# Side-chain preferences in a nanobody designed against a Mesonia DUF4286 family protein

The target is a DUF4286 family protein from Mesonia.

Target sequence: MFIFNITVNIQEDIQEAWVDWVKHTYMPRMLSLDTFSKAVMTRVLVEEEMGGYTYSIQYTVPNKTKLESFRAKNKNPLGETPMLFKDKFVYFTTELHIIDEQ

Starting nanobody: QVQLQESGGGLVQPGGSLRLSCAASGSDISGYVVGWYRQAPGKQRELVAAIMSTGLTLYADSVKGRFTISRDNAKNTVYLQMNSLKPEDTAVYYCTAENVPLGLDYWGQGTQVTVSS

This is the structural model for those sequences.
């Protein structure tokens, strides 16, 4: 079991609209792909000021082959967003291997 | 496959009001993110207001409290009520409709708004 994680920092002025779009459009779209079985969106709690708000969107992937196939096809997973978000967020991705769940 | 037609622009005195309409044809846009953008001569196109498919609204700081975006899904139409208009609001106003999951984005032809004494 693997996690495809997207970490996003979003500007304050569009944060509410961005969260709304992710919850109601982006996450459902990603789950409609055969790749992912679960999605969790979290807000990253930070003590220092970095500007904006930071979120994590974590998608569960059943095996590495599906993860690699998705990554090869989707080099910019947030490359297609509504124009109102243009230049208002930055992101990076990380890939995690689930070692244990209890 | 979606066509957007703006209407309601024109010449108005400072402090006046206009209501822009963006009527969609070809497909239902109730699931789309709809935005109003404007472009003044020699300036970059800028977001004025947007309405999400959920009904959540967003406004540029320069228009907050003066402009109101609304959606009438039964008429497949989005409105921009513009009150307390200023000369700085003079621009061509464009309606957009986006369904990003389908890779679809559409623009109207634009409507001129001129605020002048």
């Amino acid at each position: 079991m693997f996690i495809f994680n997207i970490t996003v920092n979003i500007q304050e002025d569009i944060q509410e609209a961005w969260v709304d779009w992710v919850k109601h459009t982006y996450m459902p779209r990603m789950l409609s792909l055969d790749t992912f079985s679960k999605a969790v969106m979290t807000r990253v709690l930070v003590e220092e000021e970095m500007g904006g708000y930071t979120y994590s969107i974590q998608y569960t992937v059943p095996n590495k082959t599906k993860l690699e196939s998705f990554r090869a096809k989707n080099k910019n997973p947030l490359g297609e967003t509504p124009m109102l978000f243009k230049d208002k967020f930055v992101y990076f991705t990380t890939e995690l291997h689930i070692i244990d769940e209890q | 496959q979606v066509q957007l037609q703006e209407s309601g622009g024109g010449l108005v005195q400072p402090g006046g009001s206009l209501r822009l309409s963006c009527a969609a044809s070809g497909s239902d846009i109730s699931g789309y993110v709809v935005g109003w953008y404007r472009q003044a001569p020699g300036k970059q196109r800028e977001l004025v207001a947007a309405i999400m498919s959920t009904g959540l609204t967003l406004y540029a700081d320069s228009v907050k409290g003066r402009f109101t975006i609304s959606r009438d899904n039964a008429k497949n139409t989005v409105y921009l009520q513009m009150n307390s208009l200023k000369p700085e609001d003079t621009a061509v106003y464009y309606c957009t409709a986006e369904n990003v999951p389908l890779g679809l984005d559409y623009w109207g032809q634009g409507t001129q708004v001129t605020v002048s004494s």

All structures and effects on binding described here come from computation, not from experiment.

## CDR3 and CDR2 against the target's helices

The starting nanobody, numbered sequentially like the target, is the initial reference. Mutating T to F at position 96, at the base of CDR3, is predicted to impair binding. Both side chains touch target M83, but the variant loses the contacts of binder V33 with target P82 and binder V100 with target E80. The bulky ring may shift the neighbouring interface.

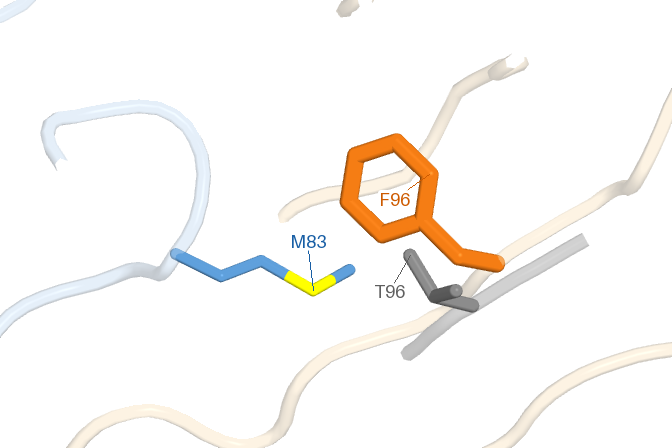
T to F at position 96 beside target M83, with the old side chain in gray, the new one in orange and the target in blue. These views use one predicted model apiece and draw its polar contacts as dashes; the discussion ignores those that don't recur across predictions.

In CDR2, T to N at position 54 is predicted to impair binding severely. Threonine hydrogen-bonds to target D20 and lies against both D20 and H24, whereas the variant cannot be placed reliably on the target. Asparagine can also donate hydrogen bonds, so threonine's compact, branched shape probably matters too.

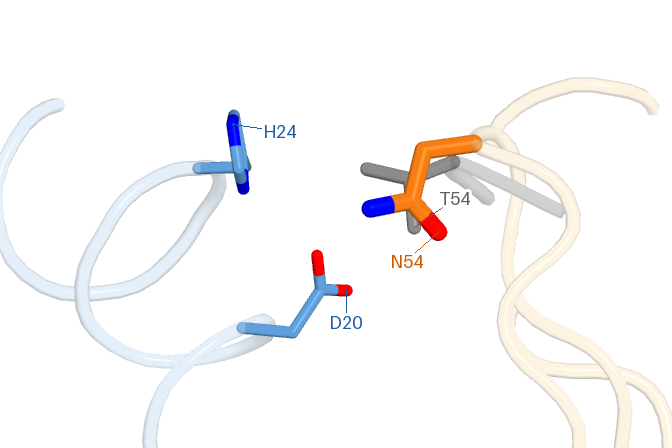
T to N at position 54, overlaid on the reference pose, with target D20 and H24.

A large predicted impairment also follows E to K at position 98 in CDR3. Glutamate rests on target P82 and M83 and hydrogen-bonds to the M83 backbone. The lysine variant has no dependable binding geometry, plausibly because its positively charged amine cannot accept a hydrogen bond as the carboxylate does.

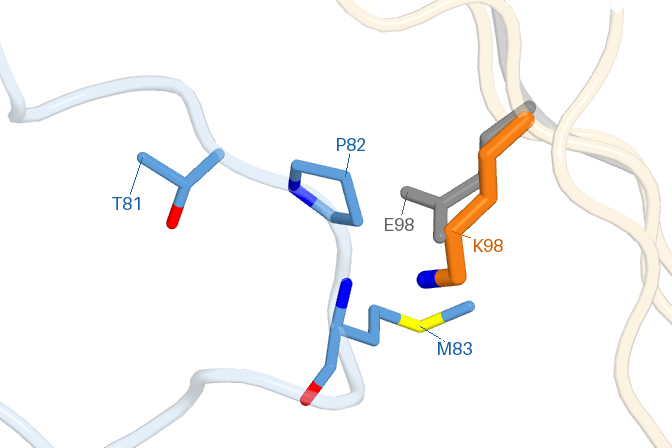
E to K at position 98, overlaid on the reference pose, with target T81, P82 and M83.

Changing M to I at position 52 in CDR2 is predicted to impair binding strongly. Methionine lies against target W21, while the variant's placement is uncertain. Both residues are hydrophobic, which suggests that a flexible, unbranched chain fits beside the tryptophan better than one branched near the backbone.

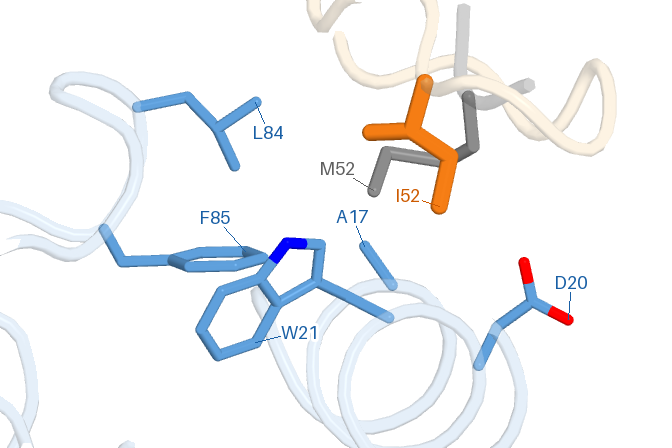
M to I at position 52, with target A17, D20, W21, L84 and F85.

One variant combines L to V at position 56 and L to A at position 58 in CDR2 with V to T at position 100 in CDR3. Predicted binding is essentially unchanged, and the reference stands. Binder V56 keeps leucine's partners, but A58 only grazes target I14, where leucine sits firmly. Position 100 retains target P82, loses E80 and T81, and forms hydrogen bonds to W21 and, through its backbone, R29. Gains and losses may cancel.

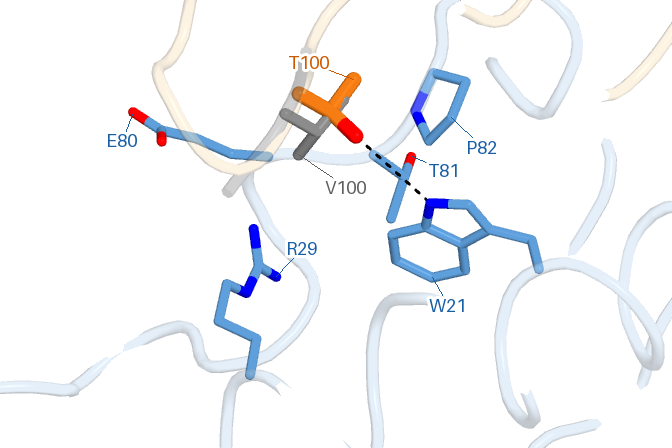
V to T at position 100, with target W21, R29, E80, T81 and P82.

Alone, L to V at position 56 is predicted to improve binding, and this variant becomes the reference. Both residues meet target E16, A17 and D20, so the contacts do not explain the gain, although a shorter chain may sit more easily against this helix. By implication, the other two mutations in the preceding variant together offset the benefit.

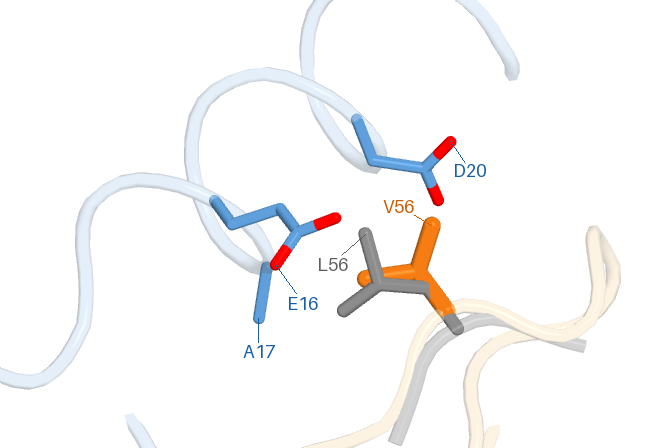
L to V at position 56, with target E16, A17 and D20.

## The target's E80 loop and the helix around D20

Mutating G to R at position 103 in CDR3 is predicted to impair binding. Glycine has no persistent partner, whereas arginine reaches target E80 and forms a salt bridge. That pairing may not repay the cost of desolvating the charges and ordering a long side chain.

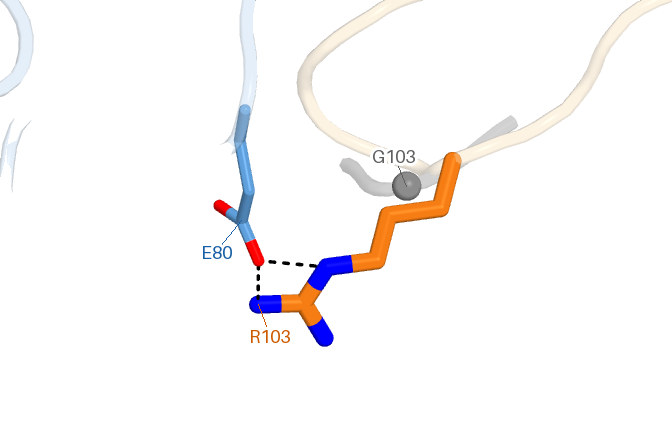
G to R at position 103, with target E80.

Together, V to L at position 33 in CDR1, V to Y at position 56 and D to F at position 105 in CDR3 are predicted to impair binding greatly. In the reference, binder V33 touches target P82, binder V56 meets the helix, and binder D105 makes no lasting contact. The variant yields no trustworthy complex. All three side chains grow, so crowding is plausible, but none can be singled out.

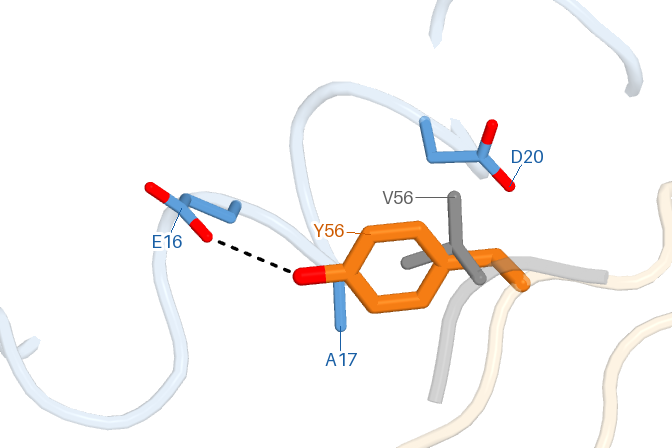
V to Y at position 56, with target E16, A17 and D20.

The single mutation V to F at position 100 impairs predicted binding. The ring meets the same target residues as valine, E80, T81 and P82, while neighbouring binder P101 loses target T25. In this version of CDR3, the extra bulk seems to displace the loop without finding new partners.

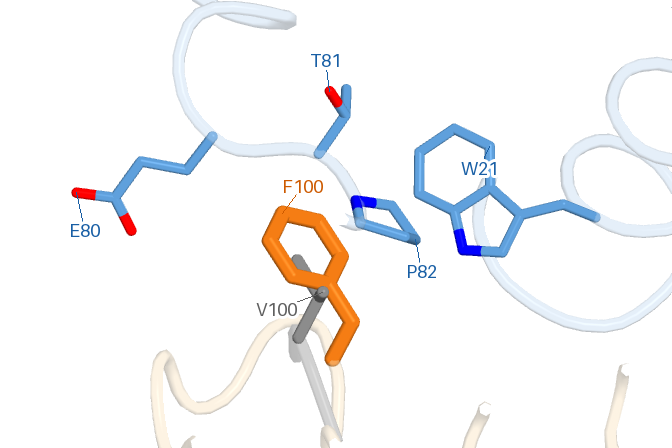
V to F at position 100, with target W21, E80, T81 and P82.

Combining M to D at position 52, V to M at position 100 and P to E at position 101 is predicted to impair binding severely. In the reference, these positions respectively cover target A17 and W21, the E80 loop, and T25 and R29. The variant's binding geometry is unresolved. Burying aspartate against a nonpolar patch could be costly, though that mutation is not tested alone.

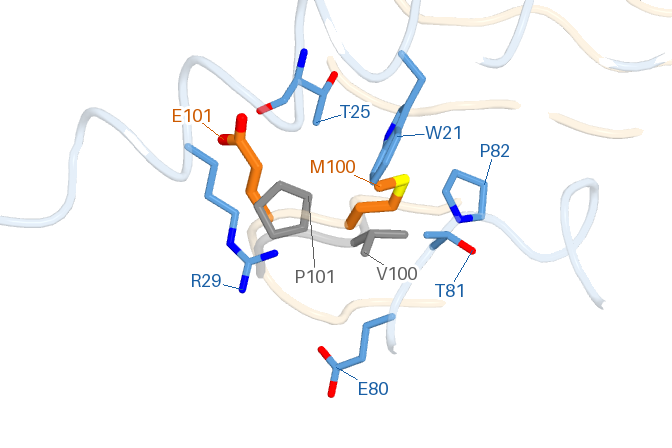
V to M at position 100 and P to E at position 101, overlaid on the reference pose, with target W21, T25, R29 and E80 to P82.

With V to F at position 56, predicted binding is sharply impaired. Valine fits against target E16, A17 and D20, but the phenylalanine variant finds no convincing placement. Taken with the advantage of valine over leucine, and consistent with the tyrosine-containing variant, this points to limited room beside the helix.

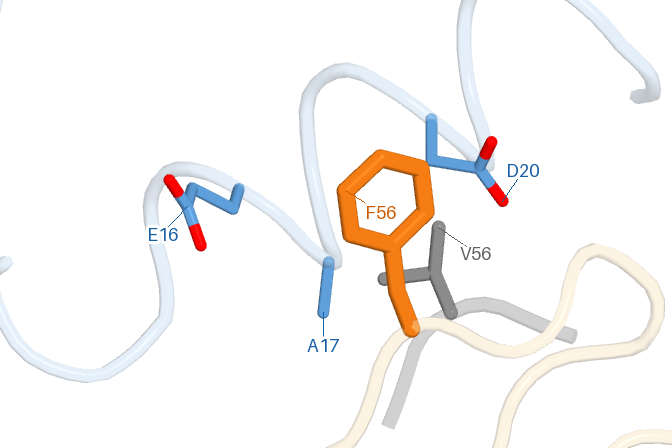
V to F at position 56, with target E16, A17 and D20.

## Around target M83, R29 and D13

Changing D to L at position 105 is predicted to improve binding, and the mutation joins V56 in the reference. Unlike aspartate, leucine settles against target M83, a natural partner for a hydrophobic chain. This apparently outweighs the lost contacts of binder V33 with target P82 and binder T96 with target M83.

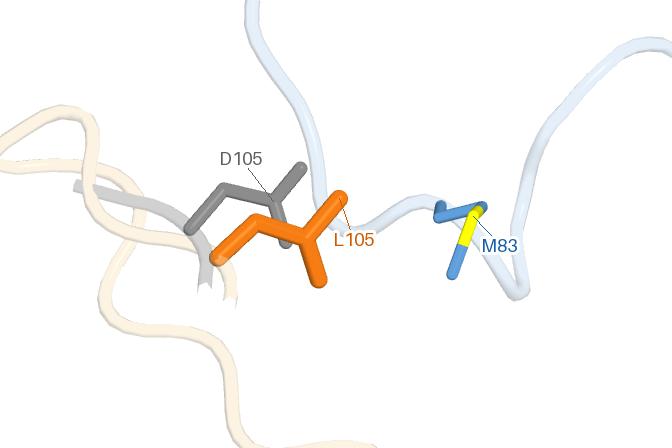
D to L at position 105, with target M83.

A variant carrying L to A at position 58, V to F at position 100 and P to N at position 101 is predicted to improve binding, and all three mutations enter the reference. Alanine keeps target I14 but gives up A17. Phenylalanine now reaches target W21 and R29 as well as E80, T81 and P82. Asparagine hydrogen-bonds to target R29, replacing proline's backbone bond to that residue and its close fit against T25 and R29.

Elsewhere, binder V33 gains target L84 and binder M52 gains target D20, while binder D61 approaches the like-charged target D13. Because phenylalanine alone is unfavourable, removing the rigid proline may let the ring seat differently, but the individual contributions are not separated.

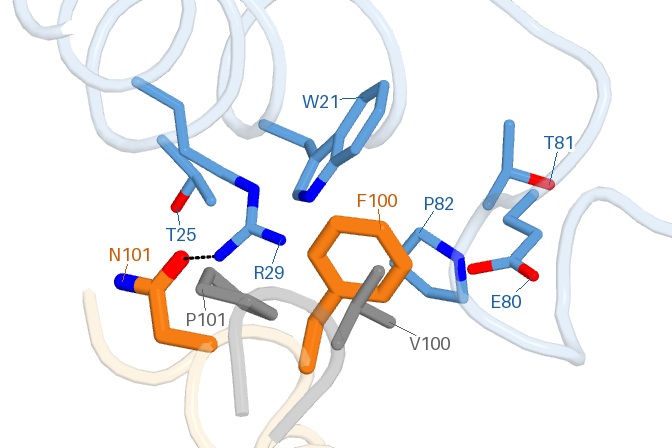
V to F at position 100 and P to N at position 101, with target W21, T25, R29 and E80 to P82.

In this background, G to R at position 103 leaves predicted binding about the same, and glycine is kept. Arginine again adds a salt bridge to target E80, but it also nears the positive target R29, which loses its hydrogen bond to binder N101. These effects may balance.

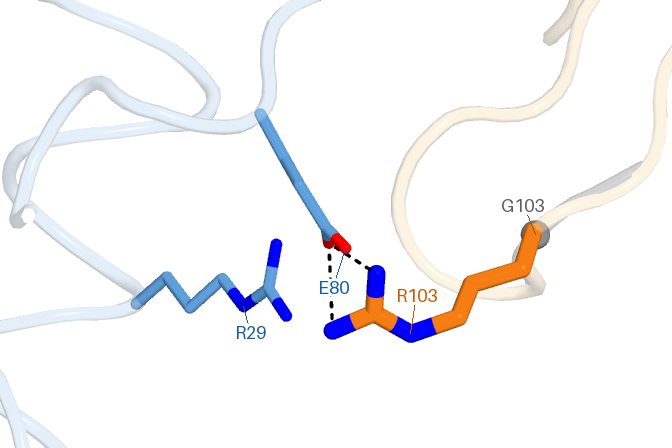
G to R at position 103, with target R29 and E80.

Mutating F to T at position 100 is predicted to impair binding. Threonine touches target P82 and makes a backbone hydrogen bond to R29, but gives up the ring's contacts with W21, E80 and T81. In this loop, a side chain large enough to span the target's helix and loop appears valuable.

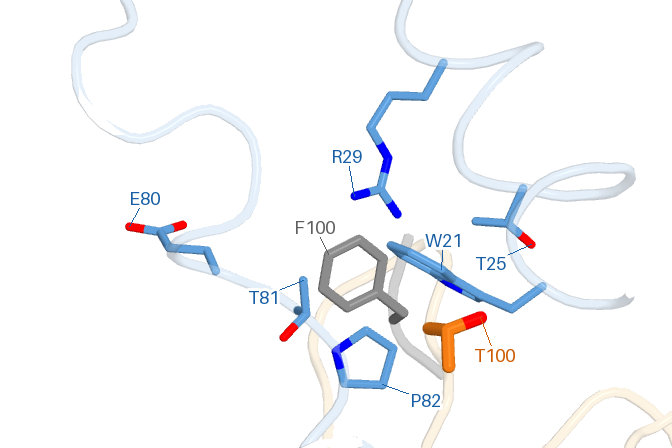
F to T at position 100, with target W21, T25, R29 and E80 to P82.

The CDR2 mutation Y to F at position 59 is roughly neutral for predicted binding and is not retained. Either ring only brushes target D13, so the hydroxyl probably contributes little at this edge.

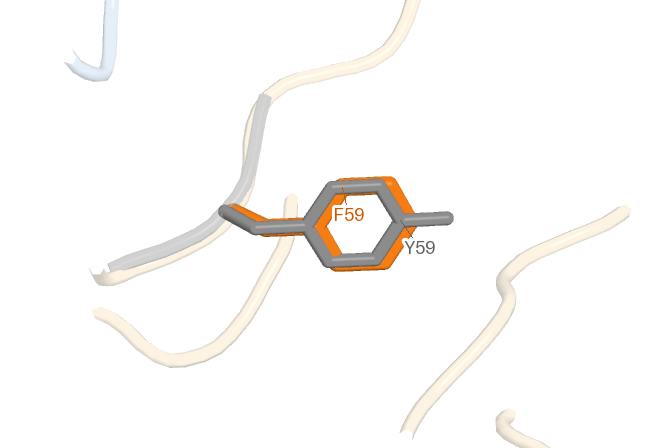
Y to F at position 59, with no target residue near enough to be drawn.

Changing L to K at position 105 is predicted to impair binding strongly. Lysine still touches target M83 and adds a salt bridge to E80, while binder M52 loses target D20 and binder A50 replaces V33 against target L84. A charge beside methionine may cost more than the salt bridge returns, in keeping with the advantage of leucine over aspartate.

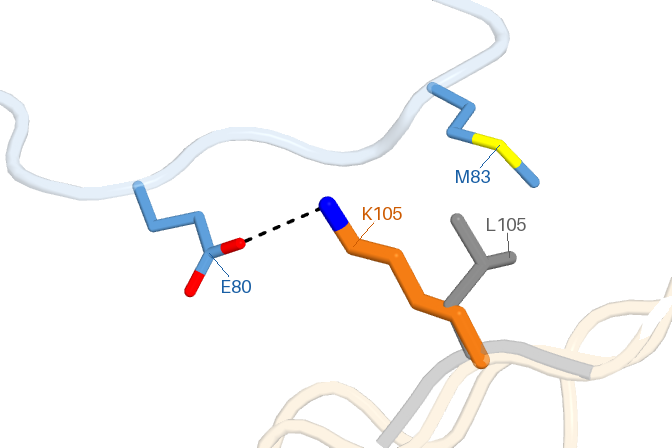
L to K at position 105, with target E80 and M83.

The combination of Y to F at position 59, E to Q at position 98 and L to I at position 105 greatly impairs predicted binding. Phenylalanine still skims target D13, glutamine preserves the P82 contact and the hydrogen bond to the M83 backbone, and isoleucine still meets M83. Binder N101 loses its bond to target R29, but the contacts hardly explain so large an effect. Since the mutation at 59 is neutral alone, suspicion falls on 98, 105 or both.

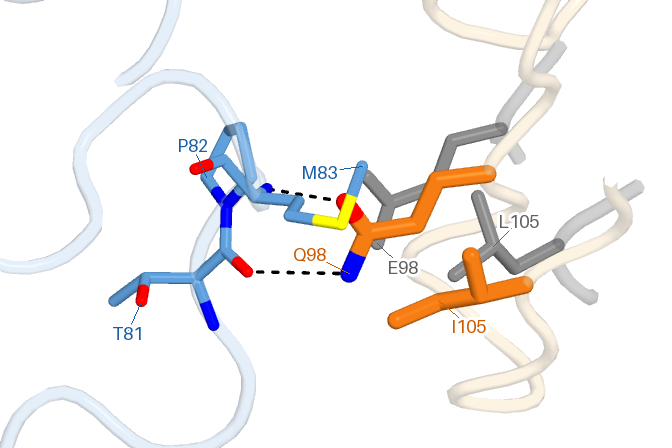
E to Q at position 98 and L to I at position 105, with target T81, P82 and M83.

## The interface as a whole

The best design carries L to V at position 56, L to A at 58, V to F at 100, P to N at 101 and D to L at 105. Together these are predicted to improve binding greatly over the start, and the interface is modelled with confidence.

Final nanobody: QVQLQESGGGLVQPGGSLRLSCAASGSDISGYVVGWYRQAPGKQRELVAAIMSTGVTAYADSVKGRFTISRDNAKNTVYLQMNSLKPEDTAVYYCTAENFNLGLLYWGQGTQVTVSS

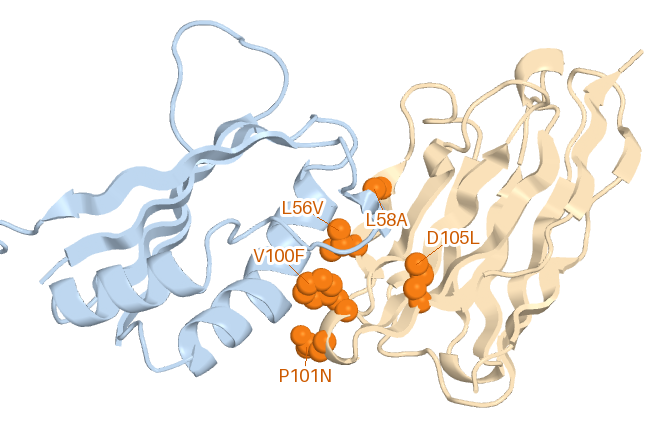
The final complex, with the target in pale blue, the binder in pale orange and side chains that differ from the start as orange spheres.

Along the target helix from E16 to H24, the predictions favor a closely fitted CDR2: flexible methionine at 52 against target W21, threonine at 54 hydrogen-bonded to target D20, and compact valine at 56. Around target M83, they favor leucine at binder position 105, alongside Y37, T96 and W107. Binder E98 and Y37 anchor this region through hydrogen bonds to the backbones of target M83 and L84, respectively. Phenylalanine at binder position 100 bridges the helix and the E80 loop, though its advantage appears only in the company of binder A58 and N101.

The predictions disfavor aromatic bulk at binder positions 56 and 96, lysine at 98, charge at 105, and even the modest substitutions of isoleucine at 52 and asparagine at 54. Added salt bridges to target E80 bring no net gain in any variant tried. Overall, they favor hydrophobic side chains sized to their sites, with the anchoring hydrogen bonds left intact.